# Side-chain changes in an antibody Fv modelled against a bacterial toxin

The binder covers a surface of a bacterial toxin made of helices, strands and loops, where hydrophobic side chains lie among acidic groups and exposed backbone. All structures and binding outcomes here come from computation, not experiment.

Target sequence: MCATLYSMKPINWNSTKNQQLISERGISFEDIVFYLQQGALLDDTEHPNSDKYPNQRVFVINIDDYAYLVPYVENQKEIFLKTVIPSRKATKQYLGES

Starting antibody Fv: VH: QVQLQESGPGLVKPSETLSLTCTVSGGSSLIRLGLWGWIRQPPGKGLEWIGSILGAENTNYNPSLKSRVTISVDTSKNQFSLKMNSMTAADTAVYYCARLVNIRLRSTGGRLLPIIRYWGQGTLVTVSS VL: QSALTQPPSVSGAPGQRVAISCTGSSANIGAGYGAHWYQQLPRTAPKLLIYGNDKRHSGVPDRFSGSQSGTSASLVITGLQPEDEADYFCQSYDSSLNAIVFGTGTKVTVL

Computed backbone of the complex, before any changes:
């Protein structure tokens, strides 16, 4: 995969959270980067709970037959991924029947 | 909701270079991560994919046009662009910018399916002296 | 030569069923890339109608349906309405060309 896909901004995350996602869901933040590099970004939206998370945005990413929400924050130096959430609602909205 | 707007000259002389820009607004603001493309349609005829750019860097061009086409992204302006050299009358067409996505479905064997999710309104480019 | 072939036109009366074929090959539809369908109303840009052979895009009426068989795909419109009068294009990916490919287009006429 191309290391320069996000030419001006690296993508980072908390390593402990990444290990939790791997053990609990079988998916890593490295997987998220891979799917972004494959053009699987369905949408980039404001966080649906903007009262609680006013500065977070959400990547909507297709992985196989399902859509995942990836809350993130962005500043001048980086994109920081917060978590990965499978979403039945987003799957229906972006991919139709699952 | 993503909106796409083509801009550029409507008339180009033969042998000159077409330069079009697509401005991306609404919905997503992350131009550098998306998959963006250009498609054209000669008047009264079918659609032809010109090329695409993923992540502001990874280009893929229609083999029949590849020698004359450059697609690029300007992240600071939320724009992506098409340059096409050596225009001829056969290049007269409506040019669309587009937002593409790659979808993976198990029902289709797990392939990445490039799909045009959003289209610009189109801009007519006439090649004439 | 187009990689995907469609009939130039089909017609039907209001309320009737029309079907549009999209004939591809083992390098595109038959390689698992499937077919996607776009509707182009007169003097407008195309819009996504069906993707992944049979999934309707948001807001598309259920009278539109799609399917794949082997290297070909089909779009079916039931209960044909006057507003369905448009051009319809199938689309796939061709692995031998490394390119997005469109069908030749079909004009649907409502009688």
């Amino acid at each position: 995969m191309c290391a320069t896909l996000y030419s001006m901004k690296p993508i980072n995350w908390n390593s402990t959270k990444n290990q939790q996602l791997i053990s609990e869901r079988g998916i890593s933040f490295e997987d998220i980067v891979f799917y972004l590099q494959q053009g699987a970004l369905l949408d980039d939206t404001e966080h649906p709970n903007s009262d609680k998370y006013p500065n977070q945005r959400v990547f909507v990413i297709n992985i196989d037959d399902y859509a995942y929400l990836v809350p993130y924050v962005e500043n001048q130096k980086e994109i920081f991924l917060k978590t990965v959430i499978p979403s039945r609602k987003a799957t229906k909205q972006y991919l139709g029947e699952s | 909701q993503v909106q796409l707007q083509e801009s550029g000259p409507g008339l180009v002389k033969p042998s000159e270079t077409l330069s079009l820009t697509c401005t991306v607004s609404g919905g997503s603001s992350l131009i550098r991560l998306g998959l963006w493309g250009w498609i054209r349609q000669p008047p009264g005829k079918g659609l032809e994919w010109i090329g695409s750019i993923l992540g502001a860097e990874n280009t893929n061009y229609n083999p029949s046009l590849k020698s004359r086409v450059t697609i690029s992204v300007d992240t600071s302006k939320n724009q992506f662009s098409l340059k096409m050299n050596s225009m001829t009358a056969a290049d007269t067409a409506v040019y669309y910018c587009a937002r593409l996505v790659n979808i993976r479905l198990r029902s289709t064997g797990g392939r990445l399916l490039p799909i045009i999710r959003y289209w610009g309104q189109g801009t007519l480019v006439t090649v004439s002296s | 030569q187009s990689a995907l072939t469609q009939p130039p036109s089909v017609s039907g009366a209001p309320g009737q069923r029309v079907a549009i074929s999209c004939t591809g090959s083992s390098a595109n539809i038959g390689a698992g890339y499937g077919a996607h369908w776009y509707q182009q109303l007169p003097r407008t840009a195309p819009k996504l109608l069906i993707y992944g052979n049979d999934k309707r895009h948001s807001g598309v009426p259920d009278r539109f349906s799609g399917s794949q068989s082997g290297t070909s795909a089909s779009l079916v419109i039931t209960g044909l309405q006057p507003e369905d009068e448009a051009d319809y294009f199938c689309q796939s990916y061709d692995s031998s060309l490394n390119a997005i490919v469109f069908g030749t287009g079909t004009k649907v006429t409502v009688l």

Numbering is sequential along each chain. Binder residues are marked heavy or light, and each variant is built on, and compared with, the best design so far.

1. Heavy G55A, E57V and V101A are made together. Heavy G55 has no stable contact, heavy E57 hydrogen-bonds to target T4, and heavy V101 rests against target L42. In the model, the set seems to hurt binding. The T4 bond disappears and the alanine at heavy 101 only grazes L42; either loss could contribute.

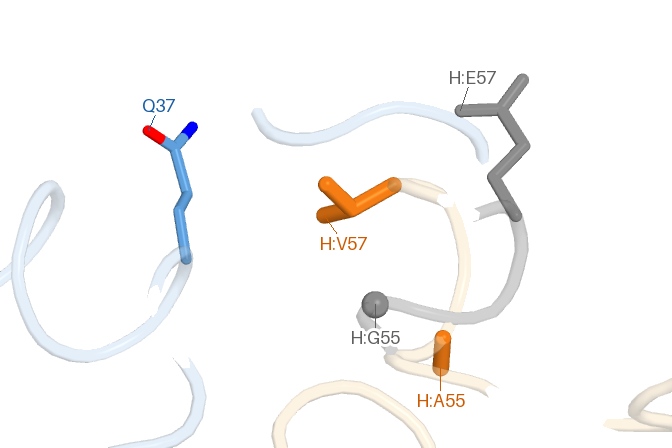
Heavy E57V and G55A near target Q37, with the old binder laid onto the new pose (old side chains gray, new orange, target blue). Each close-up shows one of several predicted models, with close polar atoms joined by dashes; the description keeps to bonds found in a majority of the models.

2. Heavy I103L, L105G and R117Y alter CDR-H3, where the original residues respectively contact target N62 and L95, brush D64 and D65, and lie against Y94. Predicted binding essentially does not move. Heavy L103 loses target L95 while heavy Y117 bonds to the target Y94 backbone, so losses and gains may cancel.

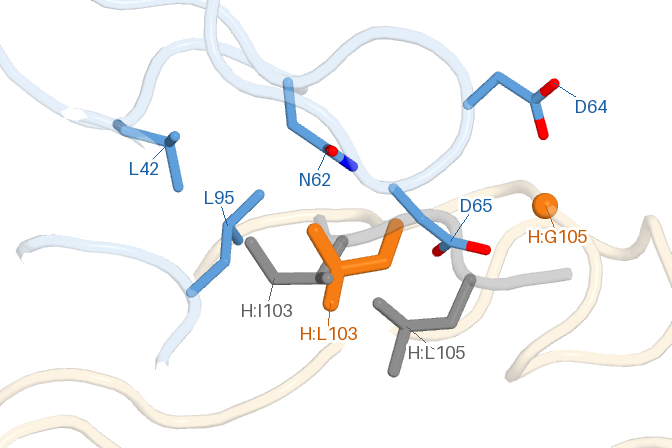
Heavy I103L and L105G with target L42, N62, D64, D65 and L95.

3. Heavy R106N replaces an arginine that forms salt bridges with target D64 and D65. The change produces weaker predicted binding. Asparagine still hydrogen-bonds to D65 but carries no charge, which suggests that this acidic loop favors a positive partner.

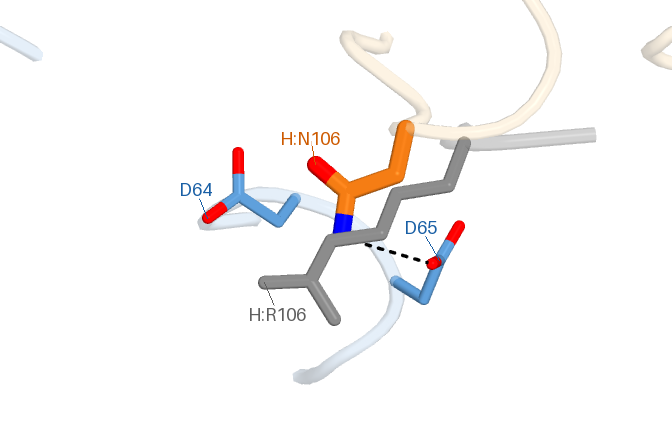
Heavy R106N with target D64 and D65.

4. Heavy L54E changes a CDR-H2 leucine that sits against target G39. Predicted affinity goes down sharply. No reliable binding mode emerges, possibly because a carboxylate is costly to bury against glycine, which offers no countercharge.

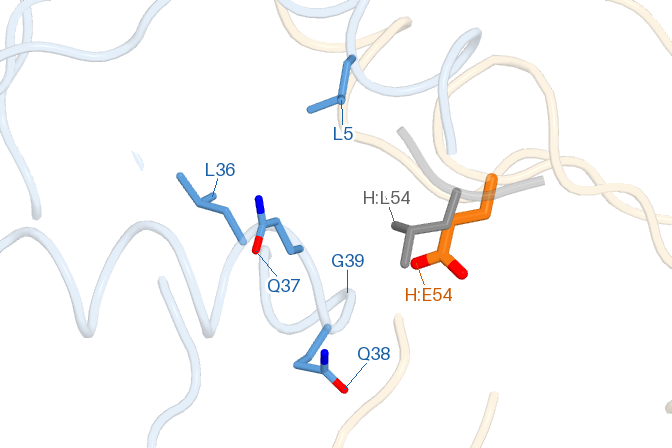
Heavy L54E with target L5 and L36 to G39.

5. Heavy L54Y puts an aromatic ring in place of the same leucine beside target G39. Against the best design so far, the variant is predicted to be weaker. Tyrosine contacts target Q37 and bonds to its backbone but leaves G39. Both substitutions suggest that a smaller, nonpolar side chain fits this spot better.

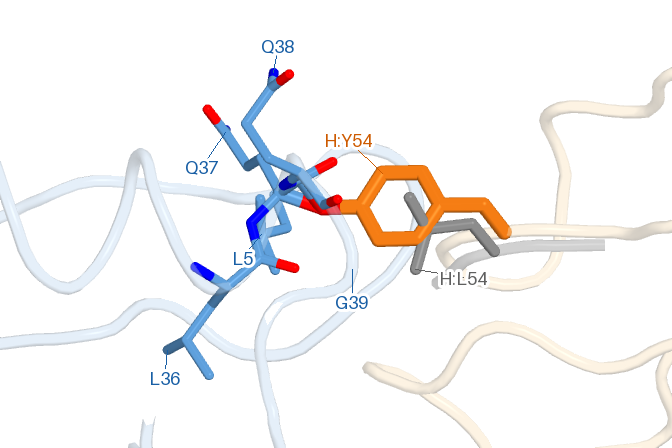
Heavy L54Y with target L5 and L36 to G39.

6. Heavy N58I and R117Y change an asparagine with no lasting contact and the arginine against target Y94. The pair appears to help modelled binding and is carried forward. Heavy Y117 lies against target L42 and bonds to the Y94 backbone, while heavy I58 makes no persistent contact. The tyrosine is the plausible contributor, but it is never tested alone.

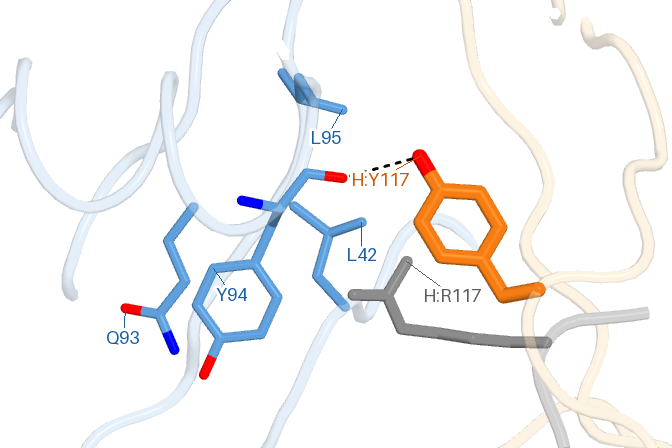
Heavy R117Y with target L42, Q93, Y94 and L95.

7. Heavy S28W, L30K and R99F replace residues that respectively touch target R57, nestle against L41, D43 and D44, and bond to the L41 backbone. They push predicted binding steeply downward. The model finds no dependable placement. Added bulk, a buried charge or the lost hydrogen-bond donor could each be responsible.

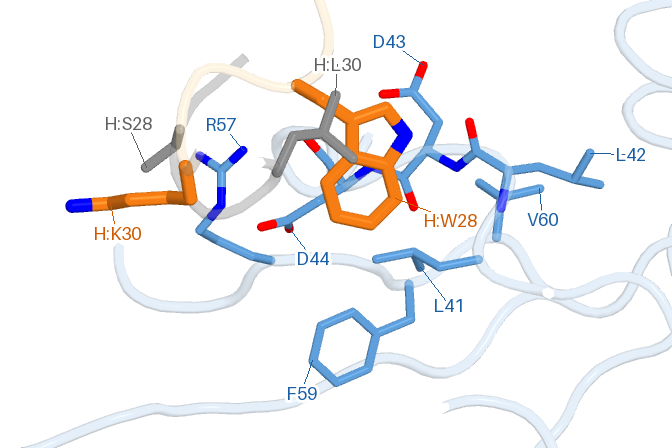
Heavy S28W and L30K, laid onto the earlier design's pose, with target L41 to D44, R57 and F59.

8. Heavy V101I and L112P change the valine against target A40 and L42 and the leucine against target Q38. The result is much weaker predicted binding. Isoleucine keeps only L42, and proline loses Q38. Proline may also distort CDR-H3, although the two changes cannot be separated.

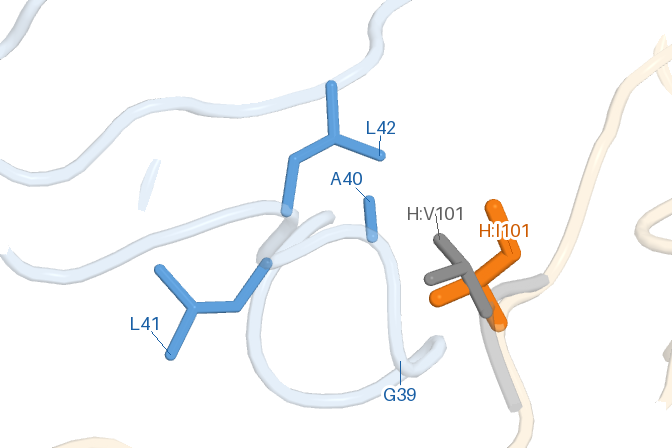
Heavy V101I with target G39, A40, L41 and L42.

9. Heavy S29N changes a CDR-H1 serine whose backbone bonds to target D44. Predicted affinity goes up, and the change is kept. Asparagine preserves that bond, touches target F59 and hydrogen-bonds to Y72 and E74. Its longer polar side chain may help in this design by reaching the neighboring strands.

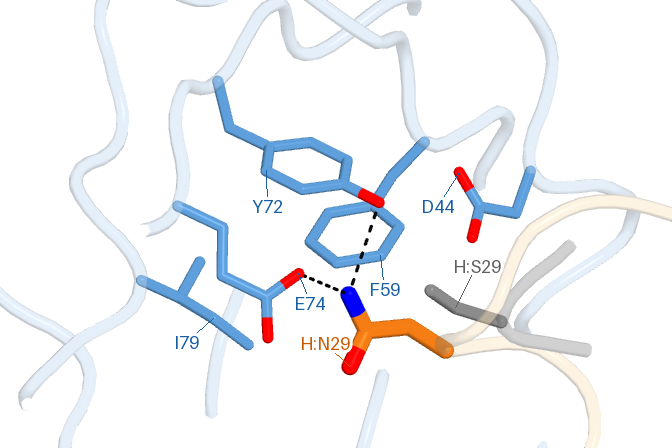
Heavy S29N with target D44, F59, Y72, E74 and I79.

10. Light K55L replaces a CDR-L2 lysine lying against target S98. Compared with the best design so far, predicted binding is far weaker. Leucine retains the S98 contact, so the contacts do not explain the drop. The positive charge may matter near target E97 and the end of the chain.

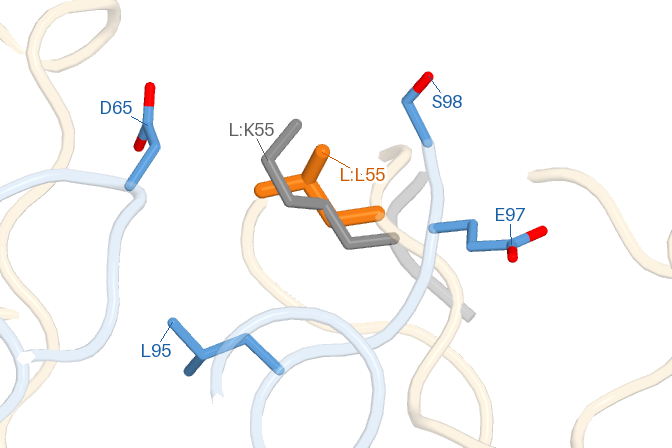
Light K55L with target D65, L95, E97 and S98.

11. Light H57F changes a histidine that only skims target Y94. It seems to help computed binding and is retained. Phenylalanine makes only light contact with target Y94 and G96, while heavy E57 gains a bond to target S7 and heavy R104 meets target Y35. A nonpolar ring may suit the site, but the contacts give no clear cause.

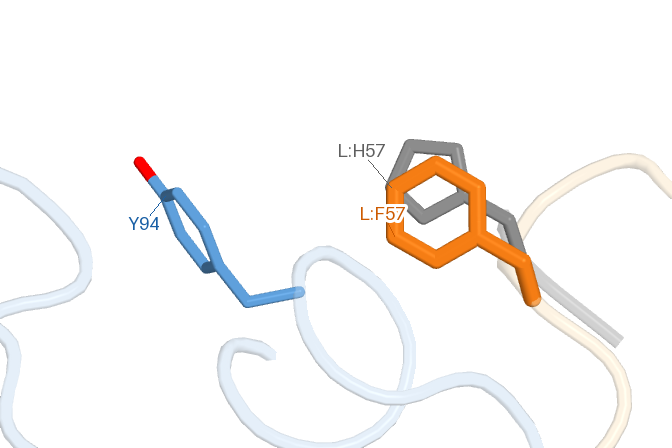
Light H57F with target Y94.

12. Heavy E57D is combined with light Y51L and S58D. Heavy E57 bonds to target S7, framework residue light Y51 touches target L95 and bonds to its backbone, and light S58 bonds to the target Q93 backbone. The set moves predicted binding upward and is carried forward. These hydrogen bonds vanish, but light L51 and D58 still touch target L95 and Q93. Heavy I103 gains contact with L95, and heavy R106 a salt bridge to target D64. The interface may settle better overall, with no single change earning the credit.

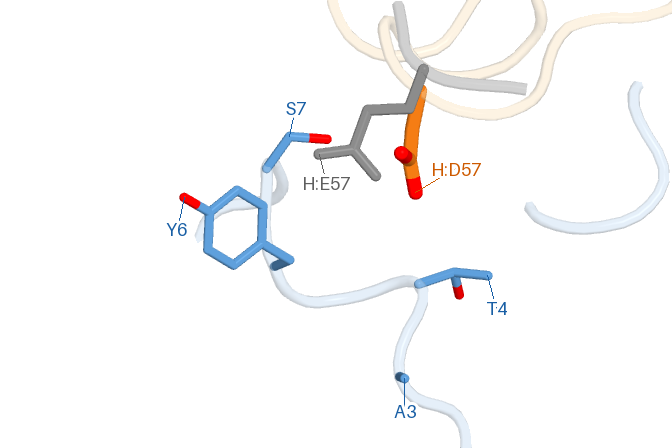
Heavy E57D with target A3, T4, Y6 and S7.

13. Heavy I103P replaces the isoleucine set against target N62 and L95. The change gives weaker predicted binding. Proline hardly reaches either, and heavy V101 loses target A40 and L42, suggesting that the shorter, rigid residue unsettles its neighbors too.

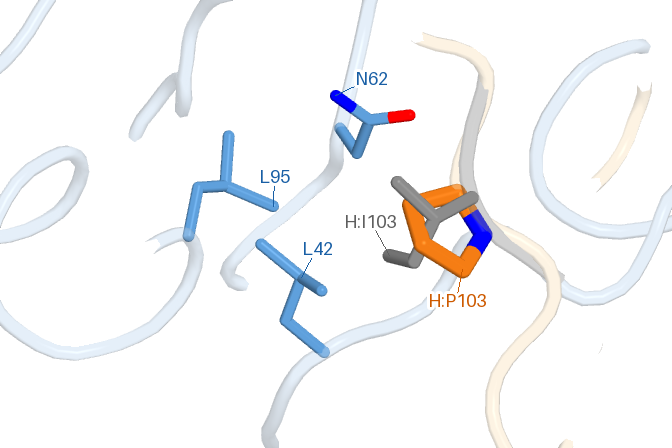
Heavy I103P with target L42, N62 and L95.

14. Heavy L30M and light D54K change the leucine against target L41, D43 and D44 and an aspartate at the fringe of target E97 and S98. Predicted affinity stays about the same, and neither is kept. Methionine reproduces the leucine's contacts, as might be expected of a similar hydrophobic residue, and the lysine remains peripheral.

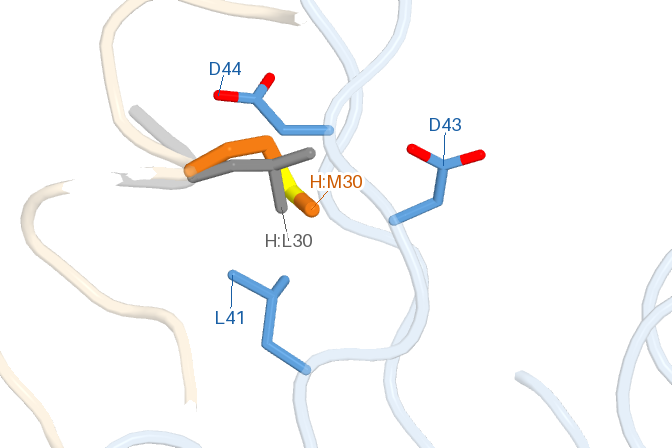
Heavy L30M with target L41, D43 and D44.

15. Heavy N29S restores serine in place of the asparagine bonded to target D44, Y72 and E74. The variant is predicted to be roughly equivalent to the best design so far, which keeps asparagine. Serine loses Y72 but bonds to D44 and E74, so asparagine's earlier advantage may depend on the surrounding design.

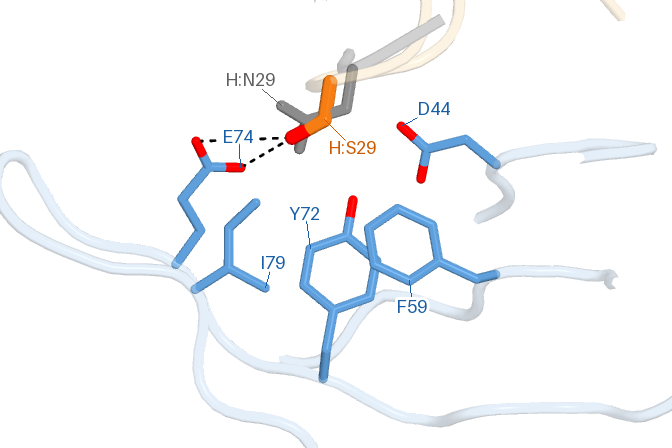
Heavy N29S with target D44, F59, Y72, E74 and I79.

16. Heavy N29T and Y117W change that same asparagine and the tyrosine that meets target L42 and Y94. In the model, the pair seems to hurt binding severely. No trustworthy complex results. Threonine's branching or tryptophan's bulk might crowd the interface, but neither is tested alone.

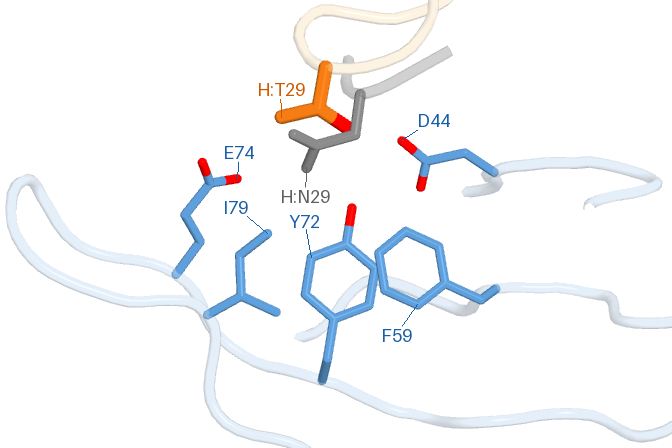
Heavy N29T, laid onto the earlier design's pose, with target D44, F59, Y72, E74 and I79.

17. Heavy N102M and R104N are combined with light K55Y. Heavy N102 bonds to the backbone of target Q38 and G39, the heavy R104 backbone bonds to target N62, and light K55 touches target G96. Together they drive predicted binding far down. The binder's position becomes uncertain, and the loss of the asparagine's amide or of either positive charge could be the cause.

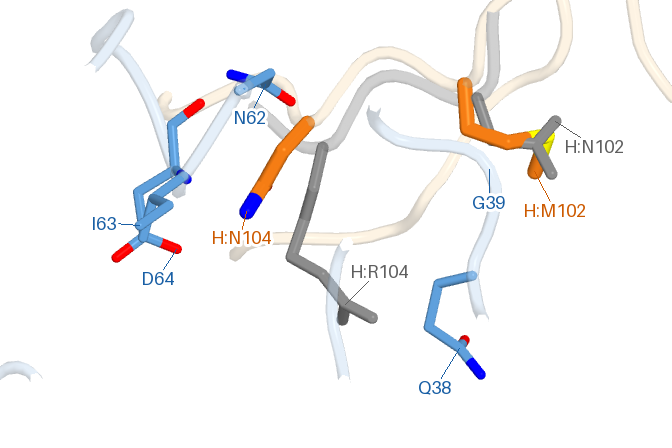
Heavy N102M and R104N, laid onto the earlier design's pose, with target Q38, G39 and N62 to D64.

The best design overall is variant 12, which carries heavy S29N, E57D, N58I and R117Y and light Y51L, H57F and S58D. It is predicted to bind far better than the starting design, with a confidently modelled interface.

Final sequence: VH: QVQLQESGPGLVKPSETLSLTCTVSGGSNLIRLGLWGWIRQPPGKGLEWIGSILGADITNYNPSLKSRVTISVDTSKNQFSLKMNSMTAADTAVYYCARLVNIRLRSTGGRLLPIIYYWGQGTLVTVSS VL: QSALTQPPSVSGAPGQRVAISCTGSSANIGAGYGAHWYQQLPRTAPKLLILGNDKRFDGVPDRFSGSQSGTSASLVITGLQPEDEADYFCQSYDSSLNAIVFGTGTKVTVL

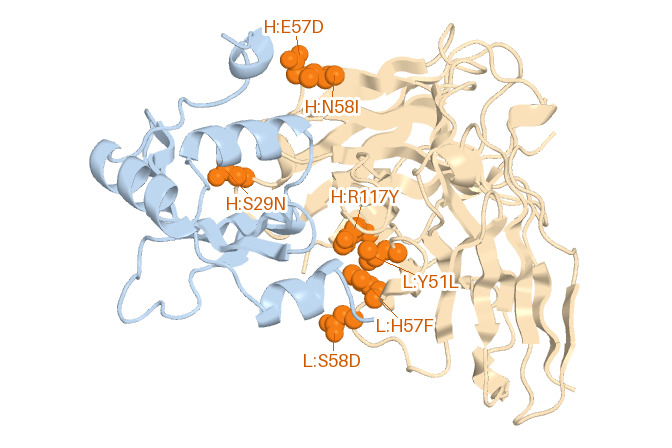
The final complex, with the target pale blue, the binder pale orange and side chains that differ from the start as orange spheres.

The predictions favor a binder that covers target G39 to L42, Y94 and L95 with hydrophobic side chains and answers the nearby acids with positive charge. Single changes give the clearest support for leucine at heavy 54, isoleucine over proline at heavy 103, arginine at heavy 106, lysine at light 55 and phenylalanine at light 57. Heavy 29 accepts asparagine or serine beside target E74. Evidence from combined changes is less direct, but favors leucine or methionine at heavy 30, valine at heavy 101, leucine at heavy 112 and tyrosine at heavy 117, along with keeping heavy R99 and N102 to bond to the target backbone.

The predictions disfavor an acid or a large ring at heavy 54, proline at the CDR-H3 contact positions tried, and removal of the charge at heavy 106 or light 55.